# Minibinder design against an RHS and YD repeat-containing protein

The target is an RHS and YD repeat-containing protein from Desulfonema magnum, possibly a single domain of it.

Target sequence: MRMRQRLTLCVTRRSLVTSKSFVHDPNGNVTERADFNNDNIVYEYDENNRLLKKTYPDDSEVSFTYTPTGQRETVTDVRGTTAYVYDLRDRLKEVTNPDNTKISYT

Starting binder, 77 residues: GITMSAADFLRIAAEVNTLPPADFEAFVREELERIAKESGQTISFSPEQYRMIARMLEAFDLSEIRPGDRLTIRVDQ

The predicted pose of the binder on its target:
């Protein structure tokens, strides 16, 4: 039987080890994050396997949009929208924070 | 698995978040192979597993990581 694959991320912080388990669909997308602390996050994807939304245990959401070439264009959460601008070579040029301040890259 | 610093983890994840999915596997493979060589670790991920790692990095909330953390990535079959 073909099974969904799991990825485990272990975080070691001053000798304390915690882990998070990620469940992937056959296309490699993360569909769920779970650990024994009930930190369950659910992930939704579009028809092109691009991440559209994360839903956290408290029902808060983070959503994403993409450029026509598949690069991340915006991230929206309760604090507002962060926008990413790319140059003609698809290299990150600018990030605009929710408060409209900008970070520029060369 | 592979173990890396918080700085390496965060840098790789930040770059993945600016790439189109078509570039995920190659980028993650190159970065993890470089880290493994520099640290004397042996890794044997398949192309599919590199894509899984990239998707995890894309999905991960980077604010959960603090300076000084050591991160270990394992893929189970």
């Amino acid at each position: 039987m073909r099974m969904r694959q799991r990825l485990t991320l272990c975080v070691t912080r001053r000798s304390l080890v915690t882990s998070k388990s990620f469940v992937h669909d056959p296309n490699g997308n993360v569909t769920e994050r779970a650990d024994f602390n009930n930190d369950n996050i659910v992930y939704e994807y579009d028809e092109n396997n691009r991440l559209l939304k994360k839903t956290y245990p408290d029902d808060s959401e983070v959503s994403f949009t993409y450029t026509p070439t598949g690069q991340r264009e915006t991230v929206t959460d309760v604090r507002g929208t962060t926008a990413y601008v790319y140059d003609l070579r698809d290299r990150l040029k600018e990030v605009t924070n929710p408060d409209n301040t900008k970070i520029s890259y060369t | 698995g592979i173990t890396m610093s918080a700085a390496d983890f965060l840098r790789i994840a930040a770059e993945v978040n600016t790439l189109p999915p078509a570039d995920f596997e190659a980028f993650v493979r190159e970065e993890l192979e470089r880290i493994a060589k520099e640290s004397g670790q042996t890794i044997s991920f398949s192309p599919e597993q590199y894509r899984m790692i990239a998707r995890m990095l894309e999905a991960f909330d980077l604010s959960e990581i603090r300076p000084g953390d050591r991160l270990t990535i394992r893929v189970d079959q």

All structures and binding effects described here are predicted by computation, and none has been measured in the laboratory.

## Design 1: E48F + R66L

The binder's Glu48, in helix 3, hydrogen-bonds to target Gln5, while its loop residue Arg66 lies against the like-charged target Arg13. Together the edits are predicted to strengthen binding, and both are carried forward. Phe48 rests on target Gln5 and the Pro26, Asn27 and Gly28 loop, and Leu66 touches Arg13 without a charge. Added packing, relief of repulsion or both could explain the gain.

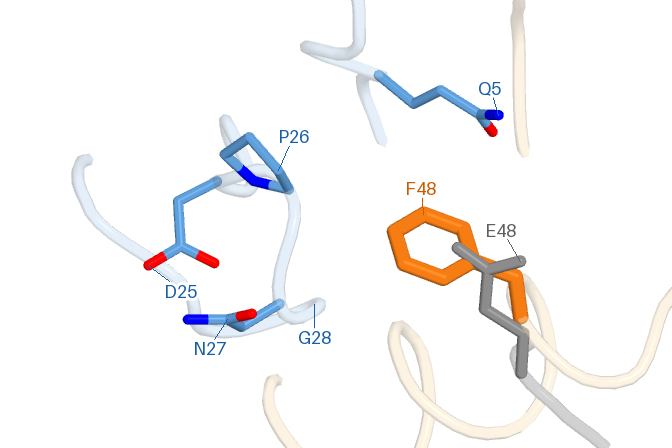
E48F beside target Gln5 and Asp25 to Gly28, with the old side chain gray, the new one orange and target residues blue. The close-ups each come from a single predicted structure, whose polar contacts are dashed; the description keeps to bonds found in a majority of the models.

## Design 2: M52T

Met52, in binder helix 3, packs against target Gln5 and His24. The edited design is predicted to bind much more weakly and is dropped. Thr52 still meets His24 and makes a backbone hydrogen bond with it, but loses Gln5. A short, branched side chain probably cannot fill the space that methionine spans.

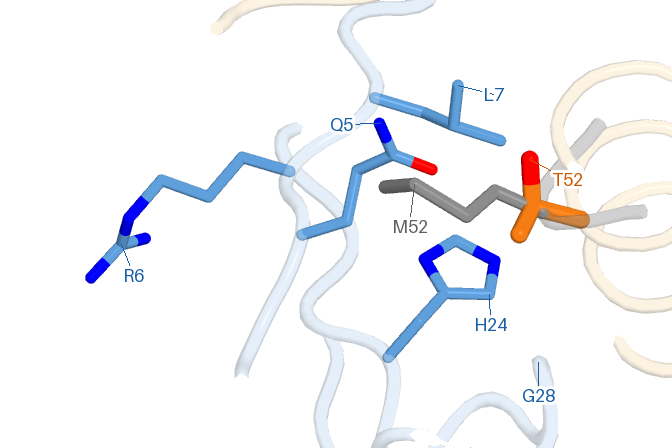
M52T with target Gln5, Arg6, Leu7, His24 and Gly28.

## Design 3: D69K + R70H

The binder's loop residue Asp69 touches target Val11 and forms a salt bridge with target Arg13. Its neighbor Arg70, in strand 2, pairs backbone to backbone with target Thr12. The calculation disfavors the combination, so neither edit is kept.

His70 preserves the pairing, but Lys69 replaces the salt bridge with a positive charge beside Arg13. Binder Glu64 and Leu66 also lose their contacts with that arginine. The charge reversal is the likelier cause, though it is not tested alone.

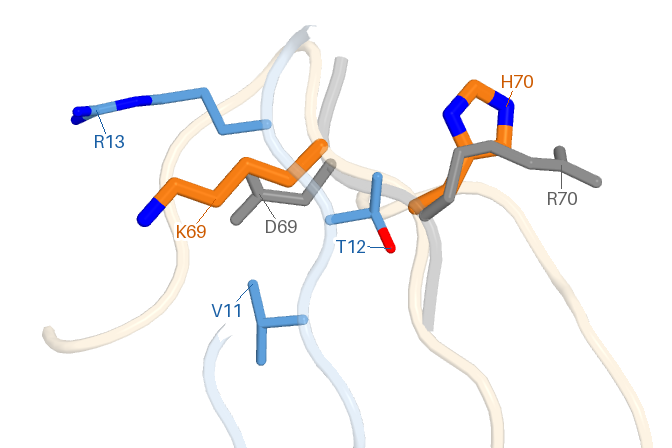
D69K + R70H with target Val11, Thr12 and Arg13.

## Design 4: R55Q

From binder helix 3, Arg55 lies on target Gly28 and Asn29 and hydrogen-bonds to Asn29 and the backbone of target Asn49. Glutamine gives a poorer predicted binder, and arginine stays. Gln55 keeps the packing and bonds to both the side chain and backbone of Asn29, but no longer reaches Asn49. Arginine's length seems to matter for linking the two sites.

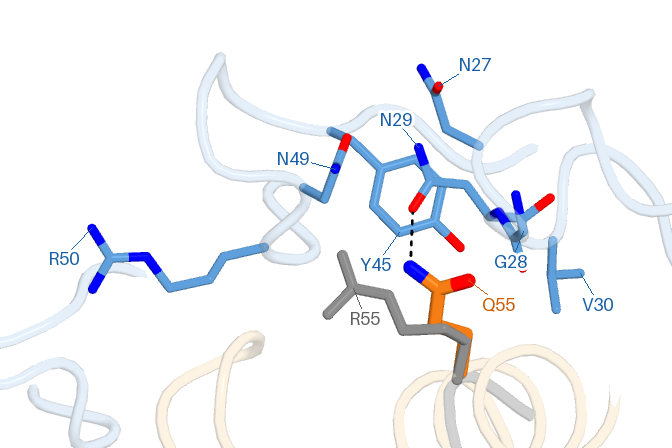
R55Q with target Asn27 to Val30, Tyr45, Asn49 and Arg50.

## Design 5: R74E

Arg74, in binder strand 2, forms a backbone hydrogen bond with target Thr8. Reversing its charge leaves predicted binding about the same, and the edit is not adopted. Glu74 makes the same bond, which suggests that the main chain does the work here.

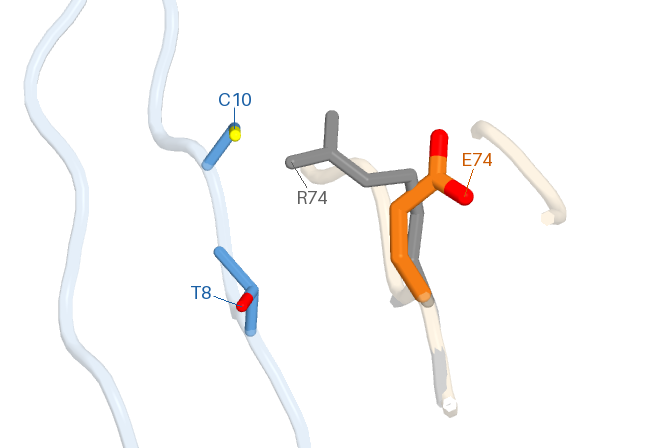
R74E with target Thr8 and Cys10.

## Design 6: M52I + V75A

Binder Met52 contacts target Gln5 and His24, and Val75, in binder strand 2, sits against target Leu7. This pair is predicted to weaken binding sharply and is discarded.

Ile52 touches Leu7 and His24 but not Gln5, while Ala75 only grazes target Arg6 and Leu7. Binder Arg55 also shifts its packing from target Gly28 and Asn29 to Val30. As with threonine, a side chain branched near the backbone may fit poorly at 52, although the smaller Ala75 could contribute.

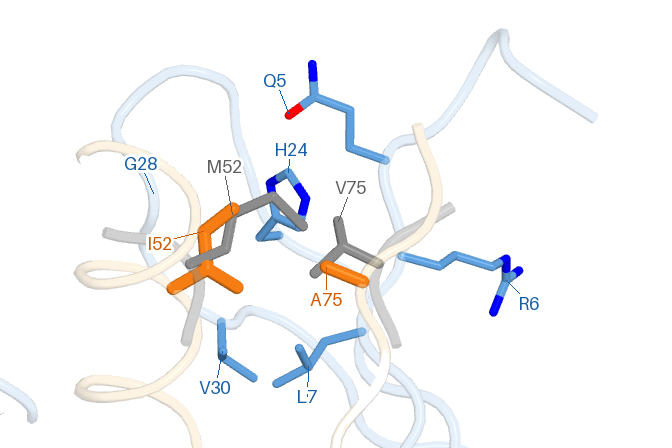
M52I + V75A with target Gln5, Arg6, Leu7, His24, Gly28 and Val30.

## Design 7: D61F

The binder's loop residue Asp61 makes only marginal contact with target Lys54 and Tyr56. Phenylalanine is strongly disfavored by the calculation and is not kept. No reliable pose emerges, so contacts cannot explain the result. Losing a negative charge near Lys54 and adding bulk are both possible causes.

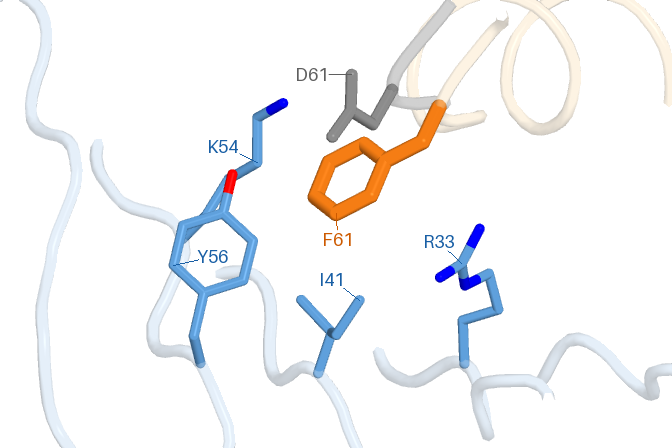
D61F with target Arg33, Ile41, Lys54 and Tyr56.

## Design 8: R74K

This edit keeps the positive charge of binder Arg74, whose backbone pairs with target Thr8. Predicted binding is essentially unchanged, and arginine remains. Lys74 retains the pairing, and binder Met52 picks up a contact with target Arg6. With either charge tolerated, the side chain at 74 appears to matter little.

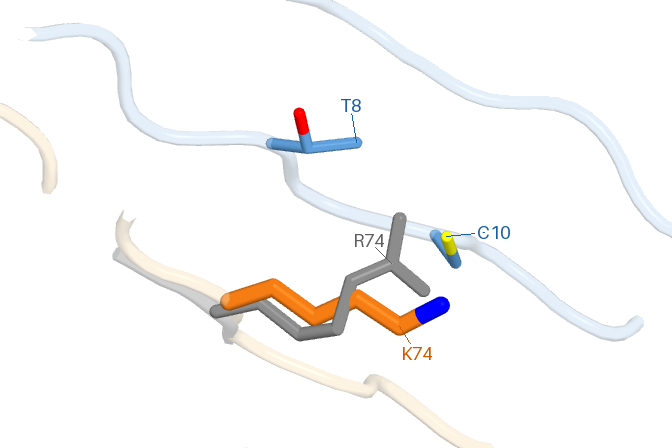
R74K with target Thr8 and Cys10.

## Design 9: T72I

Thr72, in binder strand 2, shares a backbone hydrogen bond with target Cys10. The calculation rates isoleucine about level with the best design so far, which stands. Ile72 keeps the bond, and binder Met52 again touches target Arg6. Both threonine and isoleucine suit a strand, and the hydroxyl seems dispensable.

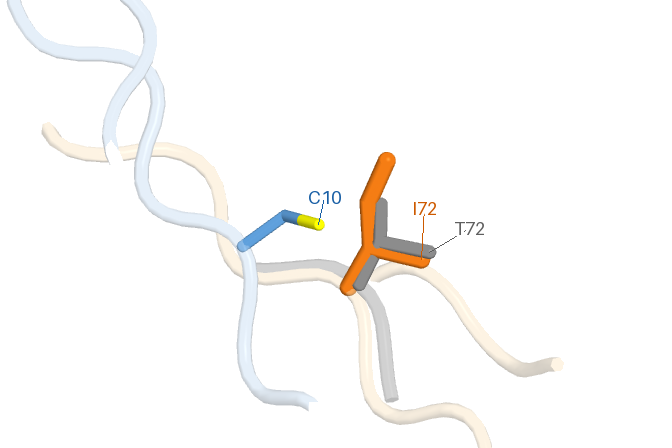
T72I with target Cys10.

## Design 10: V75R

Val75 in the binder's strand 2 packs against target Leu7. Arginine makes little difference to predicted binding and is not carried forward. Arg75 merely brushes target Arg6 and Leu7, and binder Met56 and Ile73 lose Leu7 too, while binder Asp76 gains packing on Arg6. The contacts do not clearly explain this tolerance, but it points toward M52I as the larger problem in design 6.

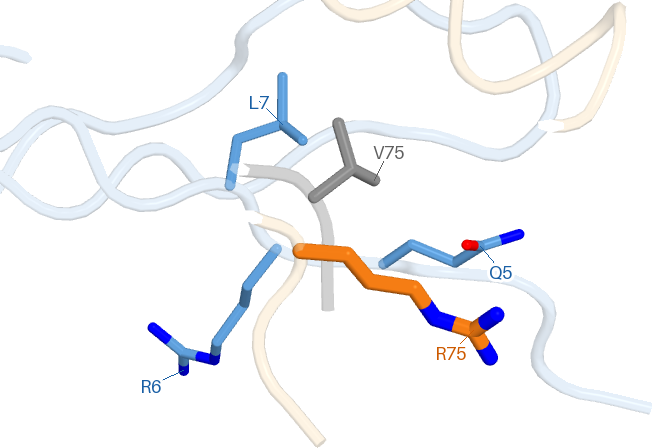
V75R with target Gln5, Arg6 and Leu7.

## Design 11: M56L + L66M

Met56, in binder helix 3, lies against target Leu7 and Phe22, and binder Leu66 against target Arg13. The resulting design is predicted to bind more weakly, so both edits are dropped.

Each new side chain keeps its partners, but binder Ile73 loses target Leu7 as binder Asp76 gains packing on target Arg6. Branched leucine may fit the hydrophobic patch less well than flexible methionine, though the two edits cannot be separated.

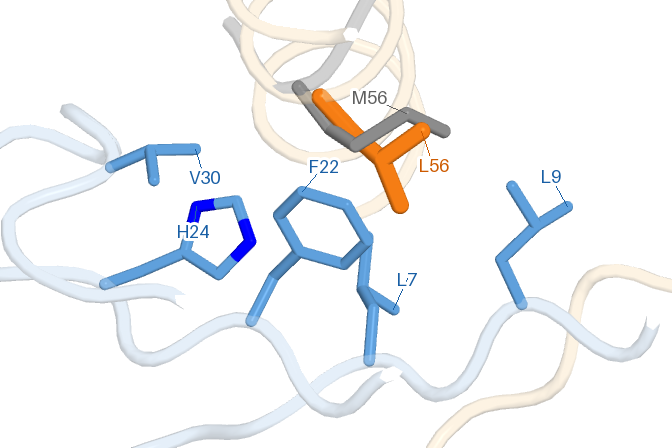
M56L with target Leu7, Leu9, Phe22, His24 and Val30.

## Design 12: L66A

The binder's Leu66 rests on target Arg13. Trimming it to alanine has no clear effect on predicted binding, and leucine is retained. Ala66 hardly reaches Arg13, so this packing seems worth little. If position 66 helped in design 1, it more likely did so by shedding a positive charge.

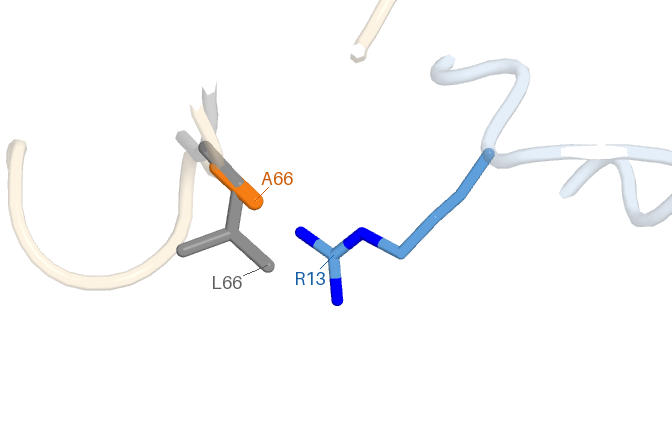
L66A with target Arg13.

## Design 13: E58N

Glu58, in binder helix 3, forms a salt bridge with target Arg72 in the starting design, but in the best design so far it only skims target Leu51, Tyr66 and Arg72. Asparagine is predicted to bind more tightly and is carried forward.

Asn58 makes a backbone hydrogen bond with Arg72, and binder Met52 gains contact with target Arg6. A shorter, neutral residue may settle here better than a glutamate whose charge is poorly paired. The Met52 contact is a less likely cause, since it also appears in designs 8 and 9 without benefit.

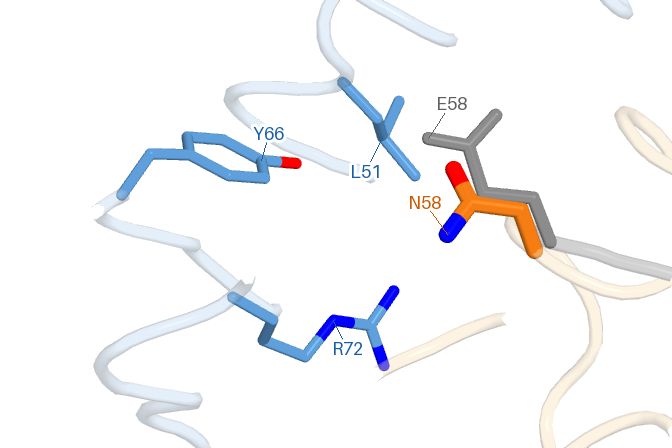
E58N with target Leu51, Tyr66 and Arg72.

## Design 14: P21V

Pro21, at the start of binder helix 2, has only glancing contact with target Arg50 and Gly70. The calculation favors valine, and this becomes the best design so far. Val21 packs against Arg50, plausibly using the nonpolar stretch of that long side chain. Removing proline may also let the backbone adjust.

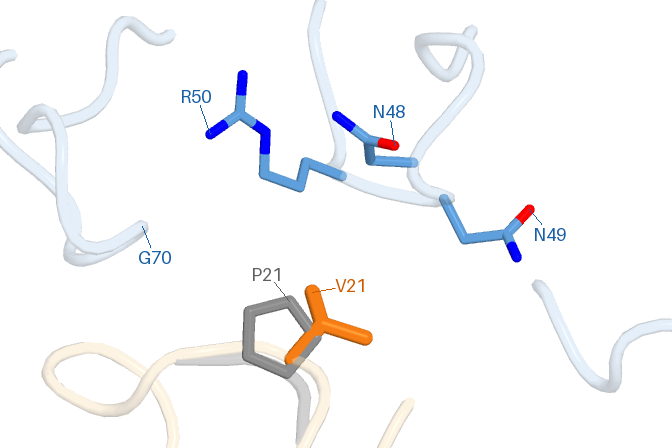
P21V with target Asn48, Asn49, Arg50 and Gly70.

## Design 15: V21P + L66R

These edits restore two starting residues, replacing binder Val21, which touches target Arg50, and binder Leu66, which touches target Arg13. They are predicted to weaken binding and are not kept. Pro21 gives up the packing on Arg50, and Arg66 again sets a positive charge against Arg13. Design 14 suggests that proline alone could account for the loss, so the cost of Arg66 remains uncertain.

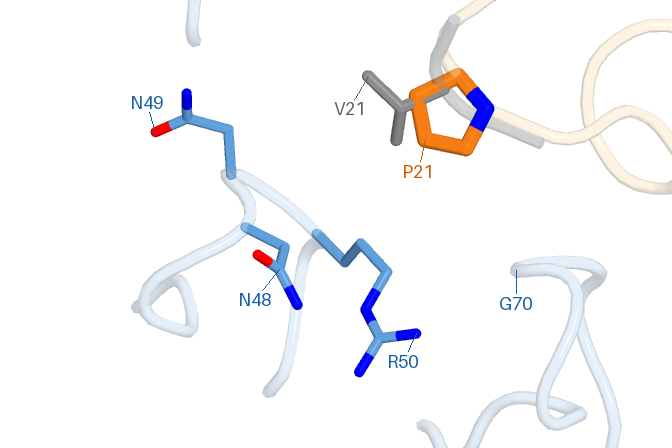
V21P with target Asn48, Asn49, Arg50 and Gly70.

## Design 16: F48T + R74E

Binder Phe48 covers target Gln5, Pro26, Asn27 and Gly28, while binder Arg74 pairs with the backbone of target Thr8. Predicted binding stays roughly level, and neither edit is adopted. Thr48 scarcely touches Gln5, and Glu74 keeps the strand pairing. Because R74E alone makes little difference, the aromatic ring at 48 appears dispensable despite its broad contact.

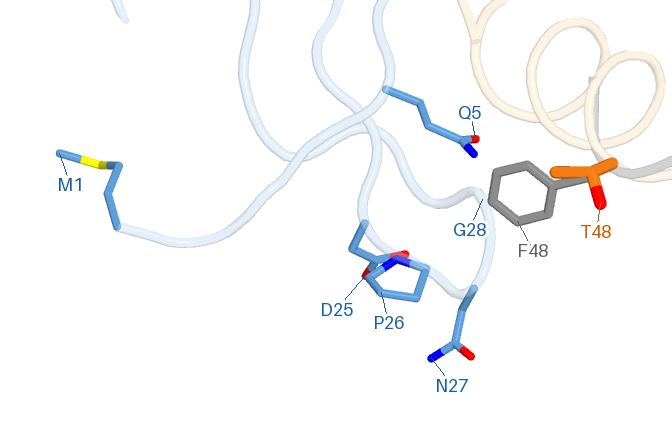
F48T with target Met1, Gln5 and Asp25 to Gly28.

## Design 17: R51K + E64D

Arg51, in binder helix 3, just grazes target Asn27 and Gly28. The binder's loop residue Glu64 forms salt bridges with target Lys20 and Arg33 and a backbone hydrogen bond with target Arg13. The calculation shows no clear preference, so the best design so far stands.

Lys51 bonds to the backbone of Asn27, which binder Phe48 stops touching. Asp64 keeps all of glutamate's interactions and also packs against Lys20. Binder Asp61 gains salt bridges with target Arg33 and Lys54 and a hydrogen bond to target Tyr56. Either acid seems to serve at 64, and the extra polar contacts may only repay the cost of displacing water.

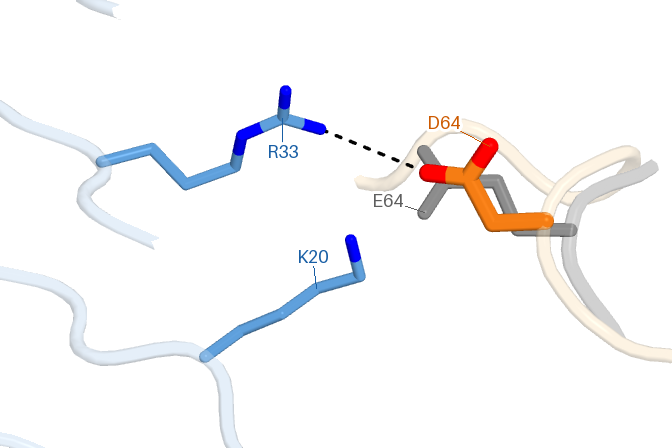
E64D with target Lys20 and Arg33.

## Design 18: D61L + R70K

Binder Asp61 sits at the fringe of target Lys54 and Tyr56, and binder Arg70 pairs with the backbone of target Thr12. The combination is a poorer predicted binder and is set aside. Leu61 packs against Tyr56, and Lys70 keeps both the pairing and the charge. Suspicion falls on position 61, where leucine, like phenylalanine before it, removes an acid from a positively charged neighborhood.

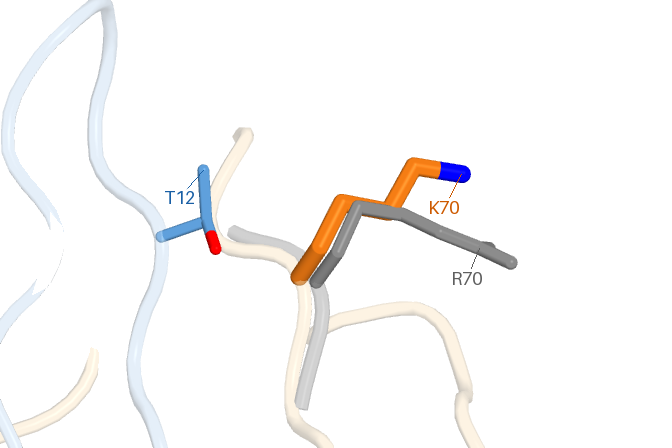
R70K with target Thr12.

## Design 19: R51L + R70S

The binder's Arg51 lightly touches target Asn27 and Gly28, and its Arg70 makes the backbone bond to target Thr12. Predicted binding changes little, and the edits are not carried forward. Leu51 stays at the edge of Asn27, and Ser70 preserves the bond. Neither arginine seems essential, which supports, without proving, the view that D69K and D61L caused the losses in designs 3 and 18.

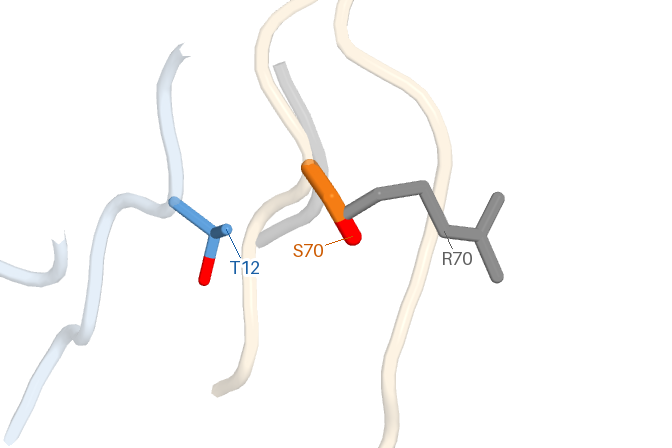
R70S with target Thr12.

## The best design and what the target wants

Design 14 is the best overall. It carries P21V + E48F + E58N + R66L and is predicted to bind much more tightly than the starting binder, with a confidently modelled interface.

Final sequence: GITMSAADFLRIAAEVNTLPVADFEAFVREELERIAKESGQTISFSPFQYRMIARMLNAFDLSEILPGDRLTIRVDQ

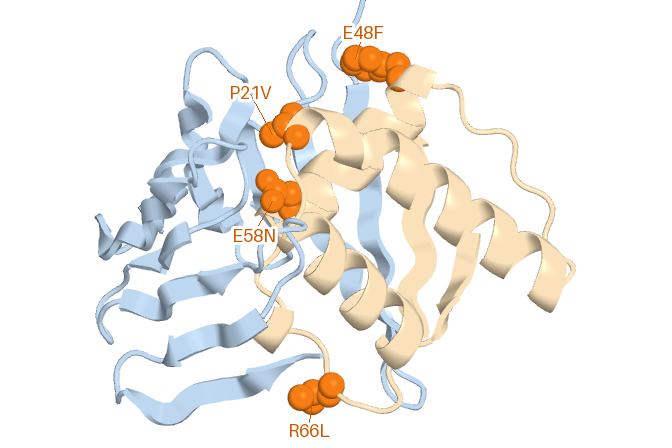
The final complex, with the target pale blue, the binder pale orange and side chains that differ from the start as orange spheres.

The predictions favor a binder that pairs a strand with the target's own, joining binder positions 70, 72, 74 and 76 to target Thr12, Cys10, Thr8 and Arg6. Side chains at 70, 72 and 74 appear fairly free to vary. Alongside, binder Phe9, Ile53, Met56, Phe60, Leu71 and Ile73 cover the hydrophobic surface of target Leu7, Leu9, Val11 and Phe22, though only Met56 among them is varied here.

In binder helix 3, the calculations prefer long side chains: methionine at 52 against target Gln5 and His24, arginine at 55 reaching target Asn29 and Asn49, and probably methionine at 56. They also favor a short, neutral asparagine at 58 near target Arg72, and valine over proline at 21 against target Arg50. Binder positions 48, 51 and 75 look more forgiving.

Facing target Arg13, Lys20, Arg33 and Lys54, the predictions favor keeping acids at binder positions 61, 64 and 69, with a neutral residue at 66. They argue against threonine or isoleucine at 52, glutamine at 55, bulky hydrophobic residues at 61 and, more tentatively, positive charge beside target Arg13.